# Tuning a minibinder against a putative gamma-glutamylcyclotransferase

The target, a putative gamma-glutamylcyclotransferase: MNGLFVYGTLRFPEVVGALLGRVPPMEPARAAGWRVRALPGVVYPGMVPDPRATADGMLIVGLTPAESALLDEYEGDLYEPRVIALDGGRSGRAYVWKGPTEERDWDPEAFAERHLAAYAEGCRAWRGTYR

The starting design, a 72-residue helical minibinder: MSERETEEEKEERARKYARILLKLALKDKDEERAKRKARKMSRDDLERTYRFTKENLGEVYGELMKDILFNN

Structure prediction before any mutation:
Amino acid sequence: MNGLFVYGTLRFPEVVGALLGRVPPMEPARAAGWRVRALPGVVYPGMVPDPRATADGMLIVGLTPAESALLDEYEGDLYEPRVIALDGGRSGRAYVWKGPTEERDWDPEAFAERHLAAYAEGCRAWRGTYR
Amino acid sequence: MSERETEEEKEERARKYARILLKLALKDKDEERAKRKARKMSRDDLERTYRFTKENLGEVYGELMKDILFNN
């Protein structure tokens, strides 16, 4: 069973915990051949193919089918779930971005400093509709 | 026999609307699309969705939802 490779807002335990009500096991992971770009008008990123880049992220393991379905609904139709190769001979399921991007790379430290708390609170509110 | 929707079914639909509309507004930053969906909702669904949001998610999210549902 493949884990979920997360490179954007879900790489932060605060966001995963807000959406799921728990933090499943997460460990550092990398995906050669992928780049994490900023997106127009939103604070979350998109991962797109780029043979000269490597995406840094986390591998989440132990998601239940219900938790996976919840994350799919939260991420929405602008991402395409895809199994990708990860460093170390592993594979992971990832949300690949389907739309336009900005030319700049997404900065996870800037997101954590400027947006993480408010983003996680919004996720928690959204989870409150899920029963 | 008359086919009547139960109160529980109406409340579940309101929960689903709140989930859809809040994602559009909060994550996708697309309040216009949220308002377009709201324009297609029945009056009863609008009121139930507002009430659900305010009562379960609090005043801040209730006010956001009120704008989406009734200022469109």

Every structure and outcome here was computed rather than measured, so the effects on binding are plausible guesses at best.

At one end of the target site lay V42, Y44, Y74 and the acidic E73 and E75. At the other, a helix carrying E121, G122, A125, W126, G128 and T129 led into the terminal Y130 and R131. The binder's first helix spanned both patches, while its third and fourth helices met the target's helix. Each variant was made from the best design so far, the incumbent, and compared with it.

1. K23→H + L26→T + K27→M. In the binder's first helix, K23 rested on target Y74 and L26 grazed G122, while K27 lay against target Y44, Y74 and E75, forming a salt bridge with the last. The variant ranked far worse, and no reliable complex was predicted. Methionine cannot pair with a carboxylate, so losing the salt bridge was a plausible cost, though the other changes may have contributed.

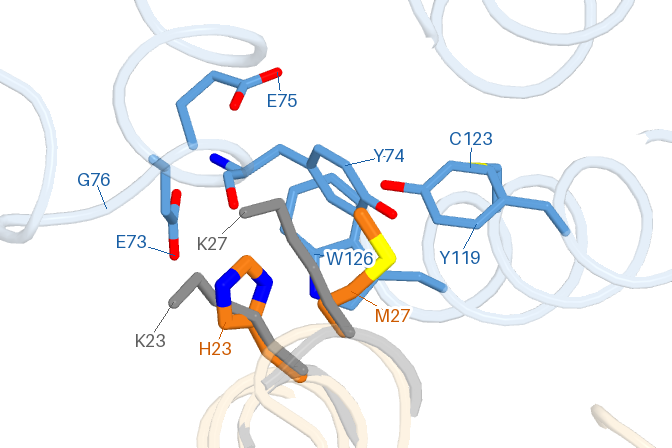
K27→M and K23→H overlaid on the earlier pose near target Y74 and E75, with old side chains gray, new ones orange and target residues blue. These views use one predicted model apiece and draw its polar contacts as dashes; a bond that most other predictions lack is treated as absent in the text.

2. R15→S + L57→F. Binder R15 touched target T129 and sat near the like-charged R131; L57, in the binder's third helix, covered target A125 and G128. Computed binding went down sharply, leaving the binder's position uncertain. Serine may have been too short to keep the contact, or phenylalanine too bulky for a spot so near the target's backbone.

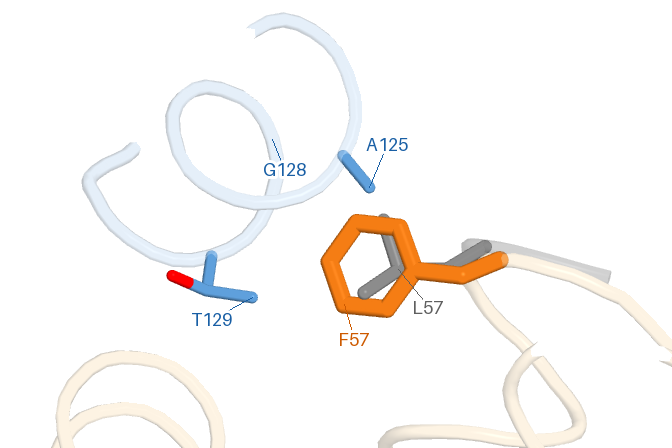
L57→F beside target A125, G128 and T129.

3. R19→H + K23→R + L26→M. Binder R19 formed a salt bridge with target E73, lay against W126, T129 and Y130, and made backbone hydrogen bonds involving W126 and T129. Binder K23 met target Y74, and L26 only brushed G122. The modelled interaction got much weaker, with no dependable placement. Histidine lacks arginine's reach and is usually neutral, so it probably could not sustain that network.

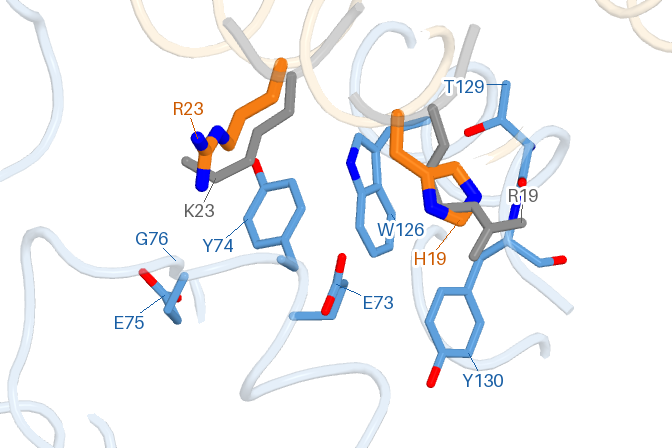
R19→H and K23→R with target E73, Y74, W126, T129 and Y130.

4. K23→M + F52→A + Y61→K. These residues, from the binder's first, third and fourth helices, touched target Y74, T129 and A125 respectively. The combination was expected to reduce affinity greatly, and it yielded no trustworthy pose. Removing two aromatic rings could have cost both interface surface and packing between the binder's own helices.

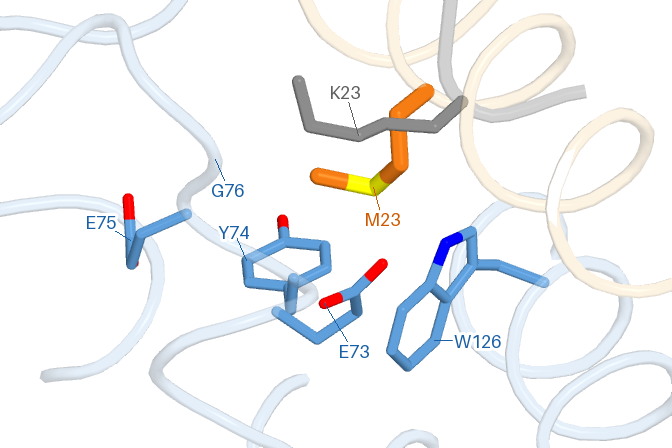
K23→M near target E73, Y74 and W126.

5. K27→R + F52→Q + L57→Y. Binder K27 held the salt bridge to target E75, while F52 and L57 leaned on the target's helix at T129, A125 and G128. This variant ranked far below the incumbent and could not be placed with confidence. Arginine preserved the positive charge, so its different shape, or the more polar side chains in the third helix, may have been responsible.

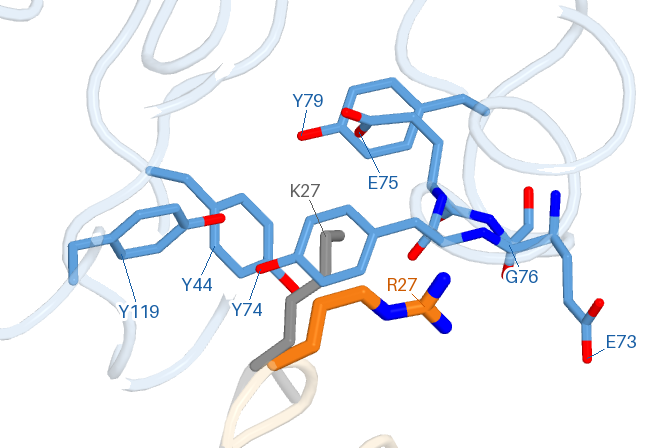
K27→R overlaid on the earlier pose, with target Y44, Y74, E75 and Y79.

6. R19→M + L22→K + K27→Q. Binder R19 and K27 paired with target E73 and E75, and between them L22 lightly touched target W126 and T129. Computed binding fell steeply, and no convincing complex emerged. Neutral replacements could not make those salt bridges, and the new lysine perhaps put a charge where a nonpolar side chain fitted better.

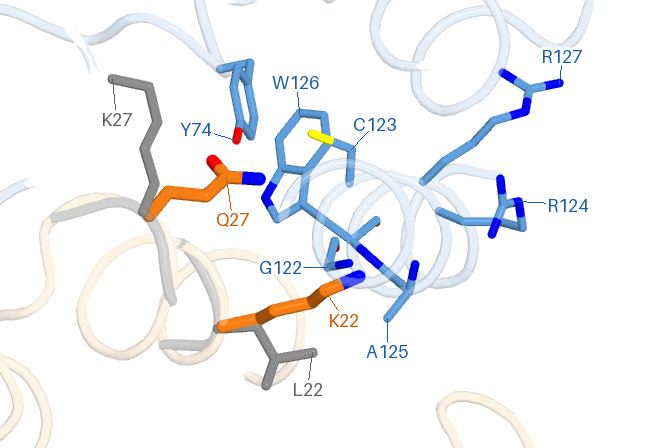
K27→Q and L22→K overlaid on the earlier pose, near target Y74, A125 and W126.

7. R15→W + K35→R. Binder R15 sat on target T129, close to the positive R131, whereas K35, in the binder's second helix, had no lasting target contact. The variant ranked better and became the incumbent, carrying both changes forward. W15 lay against target T129 and R131, and binder A18 gained a contact with T129 as F52 lost its own. An indole ring can sit against arginine without charge repulsion, which made W15 the likelier contributor, although it was not tested alone.

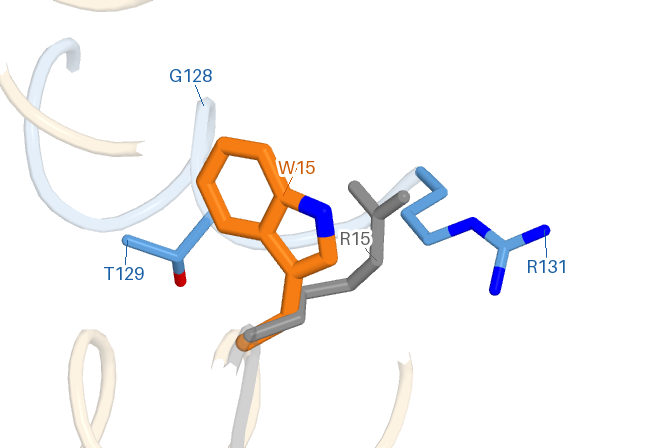
R15→W beside target G128, T129 and R131.

8. R4→E + Y61→F. R4, in the binder's opening loop, had no stable partner on the target; binder Y61 rested on target A125. The modelled interaction became far weaker than the new incumbent's, and the pose was uncertain. The old contacts did not explain why reversing a charge outside the interface and removing a hydroxyl mattered so much.

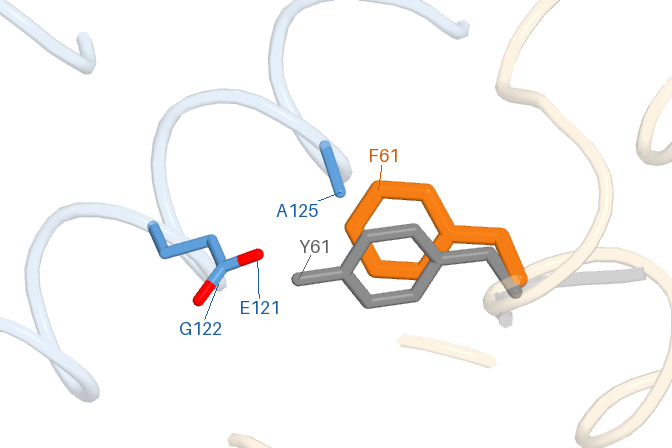
Y61→F overlaid on the earlier pose, with target E121, G122 and A125.

9. D28→E + Y61→F. Binder D28, at the end of the first helix, skimmed target V42 and Y44, and Y61 contacted target A125. Together the changes were expected to reduce affinity substantially. No reliable placement was available to show why two such conservative substitutions fared so poorly.

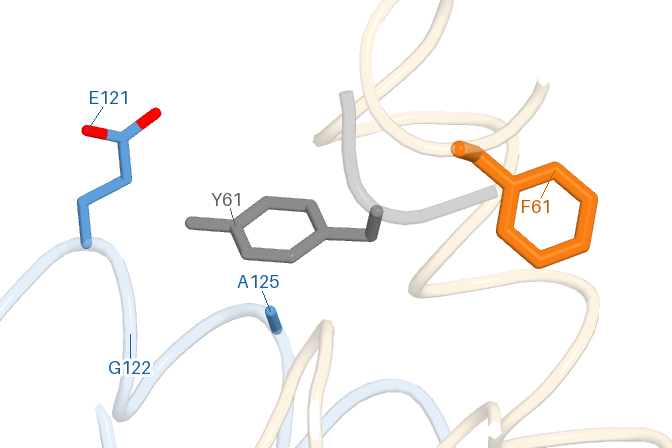
Y61→F facing target E121, G122 and A125, superimposed on the earlier pose.

10. K29→P + Y61→F. K29, in the loop after the binder's first helix, touched target V42, while Y61 met target A125. The pair ranked far worse, without a credible pose. Proline restricts the backbone and may have reshaped the loop. Y61→F was common to this variant and the previous two, but it always had a companion, so its own effect remained unknown.

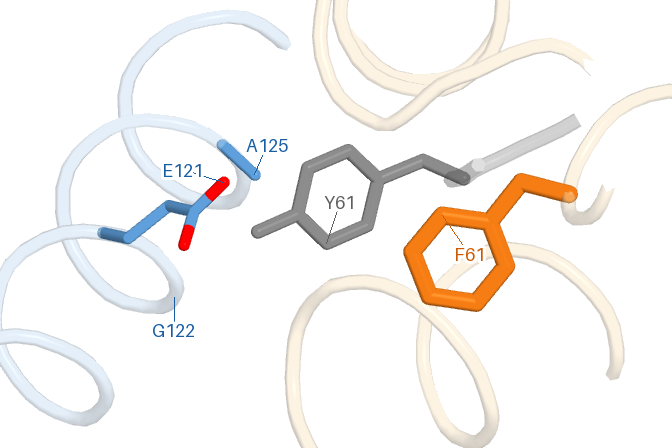
Target E121, G122 and A125 around Y61→F, shown in the earlier pose.

11. E12→D + A18→R + D28→I. Along the binder's first helix, E12 made no persistent target contact, A18 sat against target T129, and D28 brushed target V42 and Y44. Computed binding dropped a long way, and the binder had no well-defined position. A long, charged arginine may not have fitted where alanine's methyl group met the target.

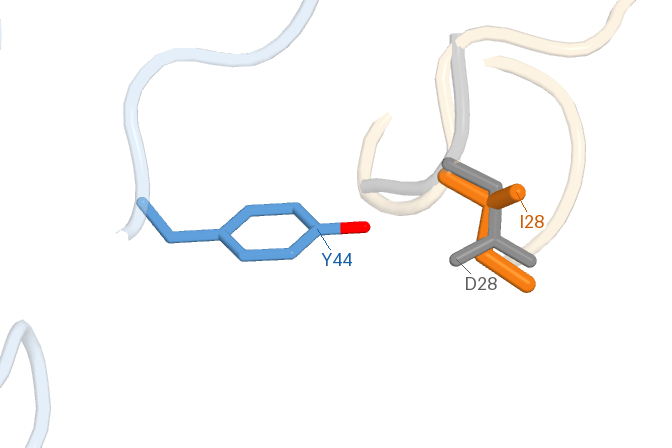
D28→I overlaid on the earlier pose next to target Y44.

12. W15→R + V60→K + Y61→F. Binder W15 lay on target T129 and R131. In the binder's fourth helix, V60 had no regular target contact and Y61 touched target A125. The modelled interaction got stronger, and this variant became the incumbent, with R35 retained. K60 formed a salt bridge with target E121, and F61 packed against both E121 and A125. The restored R15 touched target T129, Y130 and R131, despite the like charge. Binder F52 regained target T129 as A18 lost it, and R19 added a hydrogen bond to T129 while giving up its salt bridge to target E73. The new charge pair was an attractive explanation, since lysine offers reach and charge that valine lacks, but no variant isolated it. F61 was evidently acceptable in this company.

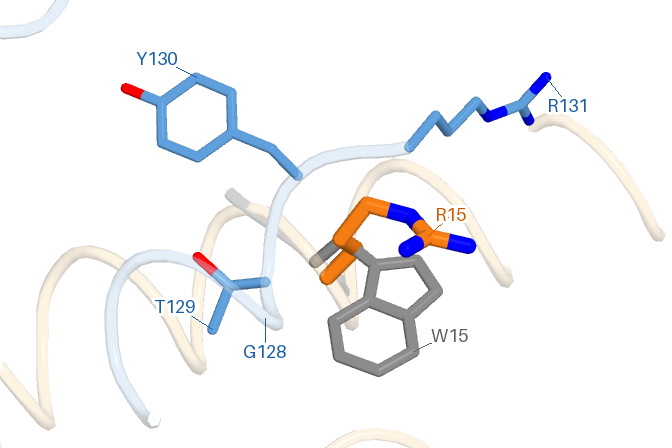
W15→R with target G128, T129, Y130 and R131.

13. A25→V + K29→P + N72→Q. Neither A25, in the binder's first helix, nor its terminal N72 consistently touched the target; K29 met target V42. The variant ranked far worse. P29 still touched V42, and binder L22 gained contacts with target A125 and W126. Binder R19 recovered its salt bridge to target E73 but lost a hydrogen bond to T129, and K27 lost its hydrogen bond to the backbone of target E75. Valine or proline may have nudged the first helix out of its preferred alignment.

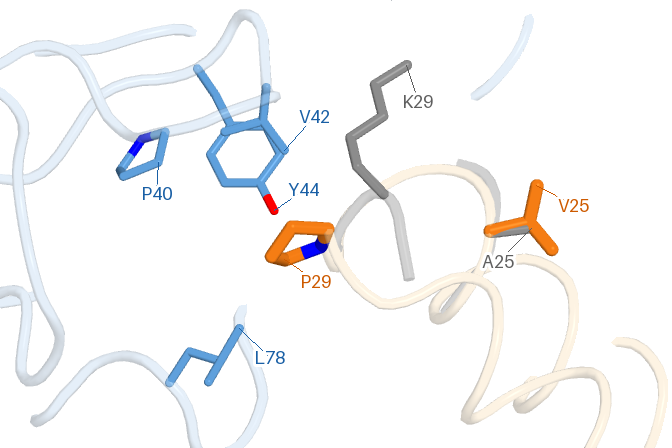
K29→P and A25→V near target P40, V42, Y44 and L78, with the old binder overlaid on the new pose.

14. A18→T + L57→K. Binder A18 now only grazed target T129, and L57 covered target G128. These changes were expected to reduce affinity by a wide margin, and they gave no dependable complex. Glycine leaves a flat patch that leucine can cover, and it offers no countercharge for lysine. Threonine, branched near the backbone, might also have unsettled the first helix.

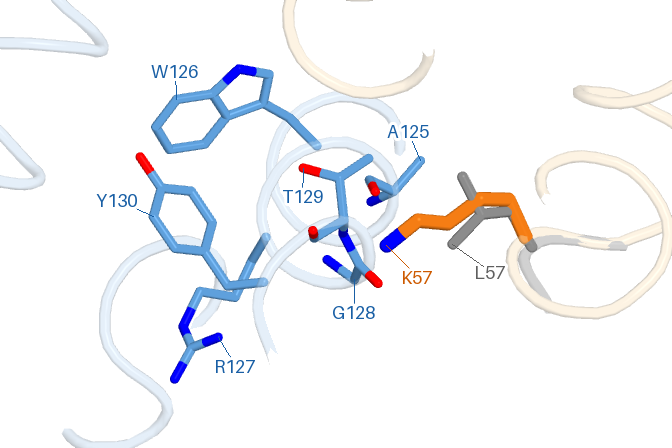
L57→K overlaid on the earlier pose, near target A125, G128 and T129.

15. R19→Y + K23→I + D28→L. Binder R19 nestled against target W126, T129 and Y130, hydrogen bonding with W126 and T129. Binder K23 lay on target Y74, and D28 skimmed target V42 and Y44. Computed binding went far down, with the pose left unresolved. A rigid ring and shorter hydrophobic chains probably could not reproduce the mix of flexible packing and polar contacts.

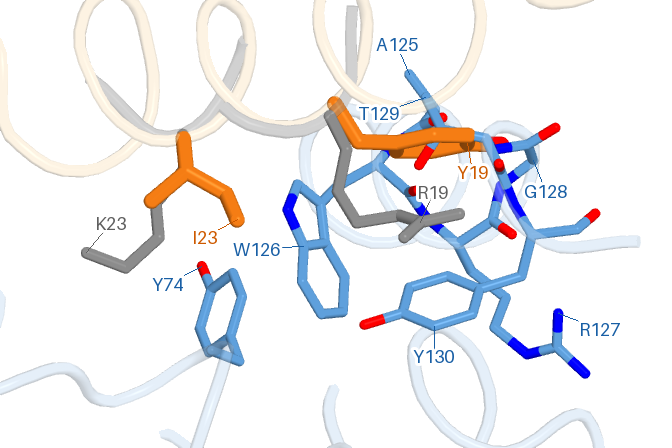
R19→Y and K23→I overlaid on the earlier pose, with target Y74, W126, T129 and Y130.

16. A25→V + T53→V. Neither residue, in the binder's first and third helices respectively, kept up a contact with the target. The modelled interaction got much weaker. The valines made no steady target contact either, but binder L26 settled onto target G122 and K27 lost its hydrogen bond to the backbone of target E75. That bond disappeared in both variants containing A25→V, which suggested, without proving, that extra bulk there shifted the helix.

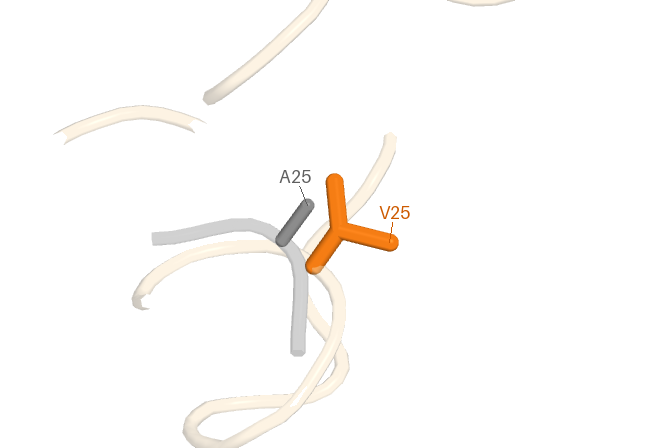
A25→V in the binder, with no target residue near enough to be drawn.

The best design overall was variant 12, which ranked far better than the start and differed from it by K35→R + V60→K + Y61→F. Its interface was predicted with confidence.

Its sequence: MSERETEEEKEERARKYARILLKLALKDKDEERARRKARKMSRDDLERTYRFTKENLGEKFGELMKDILFNN

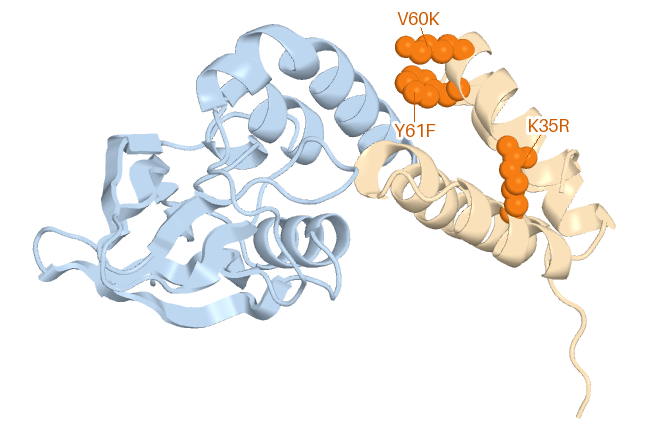
The whole final complex, with the target pale blue, the binder pale orange and side chains that differ from the start as orange spheres.

Against this target, the predictions favored long, positively charged side chains whose stems could pack while their tips made polar contacts. Binder R19 engaged target W126, T129 and Y130; K23 lay on target Y74; K27 joined target Y44, Y74 and E75; and K60 paired with target E121. Around them, binder K29 touched target V42, and E8 formed a salt bridge with target R131. Binder position 15 accommodated arginine or tryptophan, depending on the accompanying changes.

The target's helix appeared to suit nonpolar partners, with binder F52 on T129, L57 on G128 and an aromatic ring at position 61 on A125. The predictions disfavored variants that replaced binder R19, K23 or K27, swapped out F52 or L57, or enlarged A18 or A25. Because every change was tried in combination, these were warnings about groups of changes, and no single position was shown to be indispensable.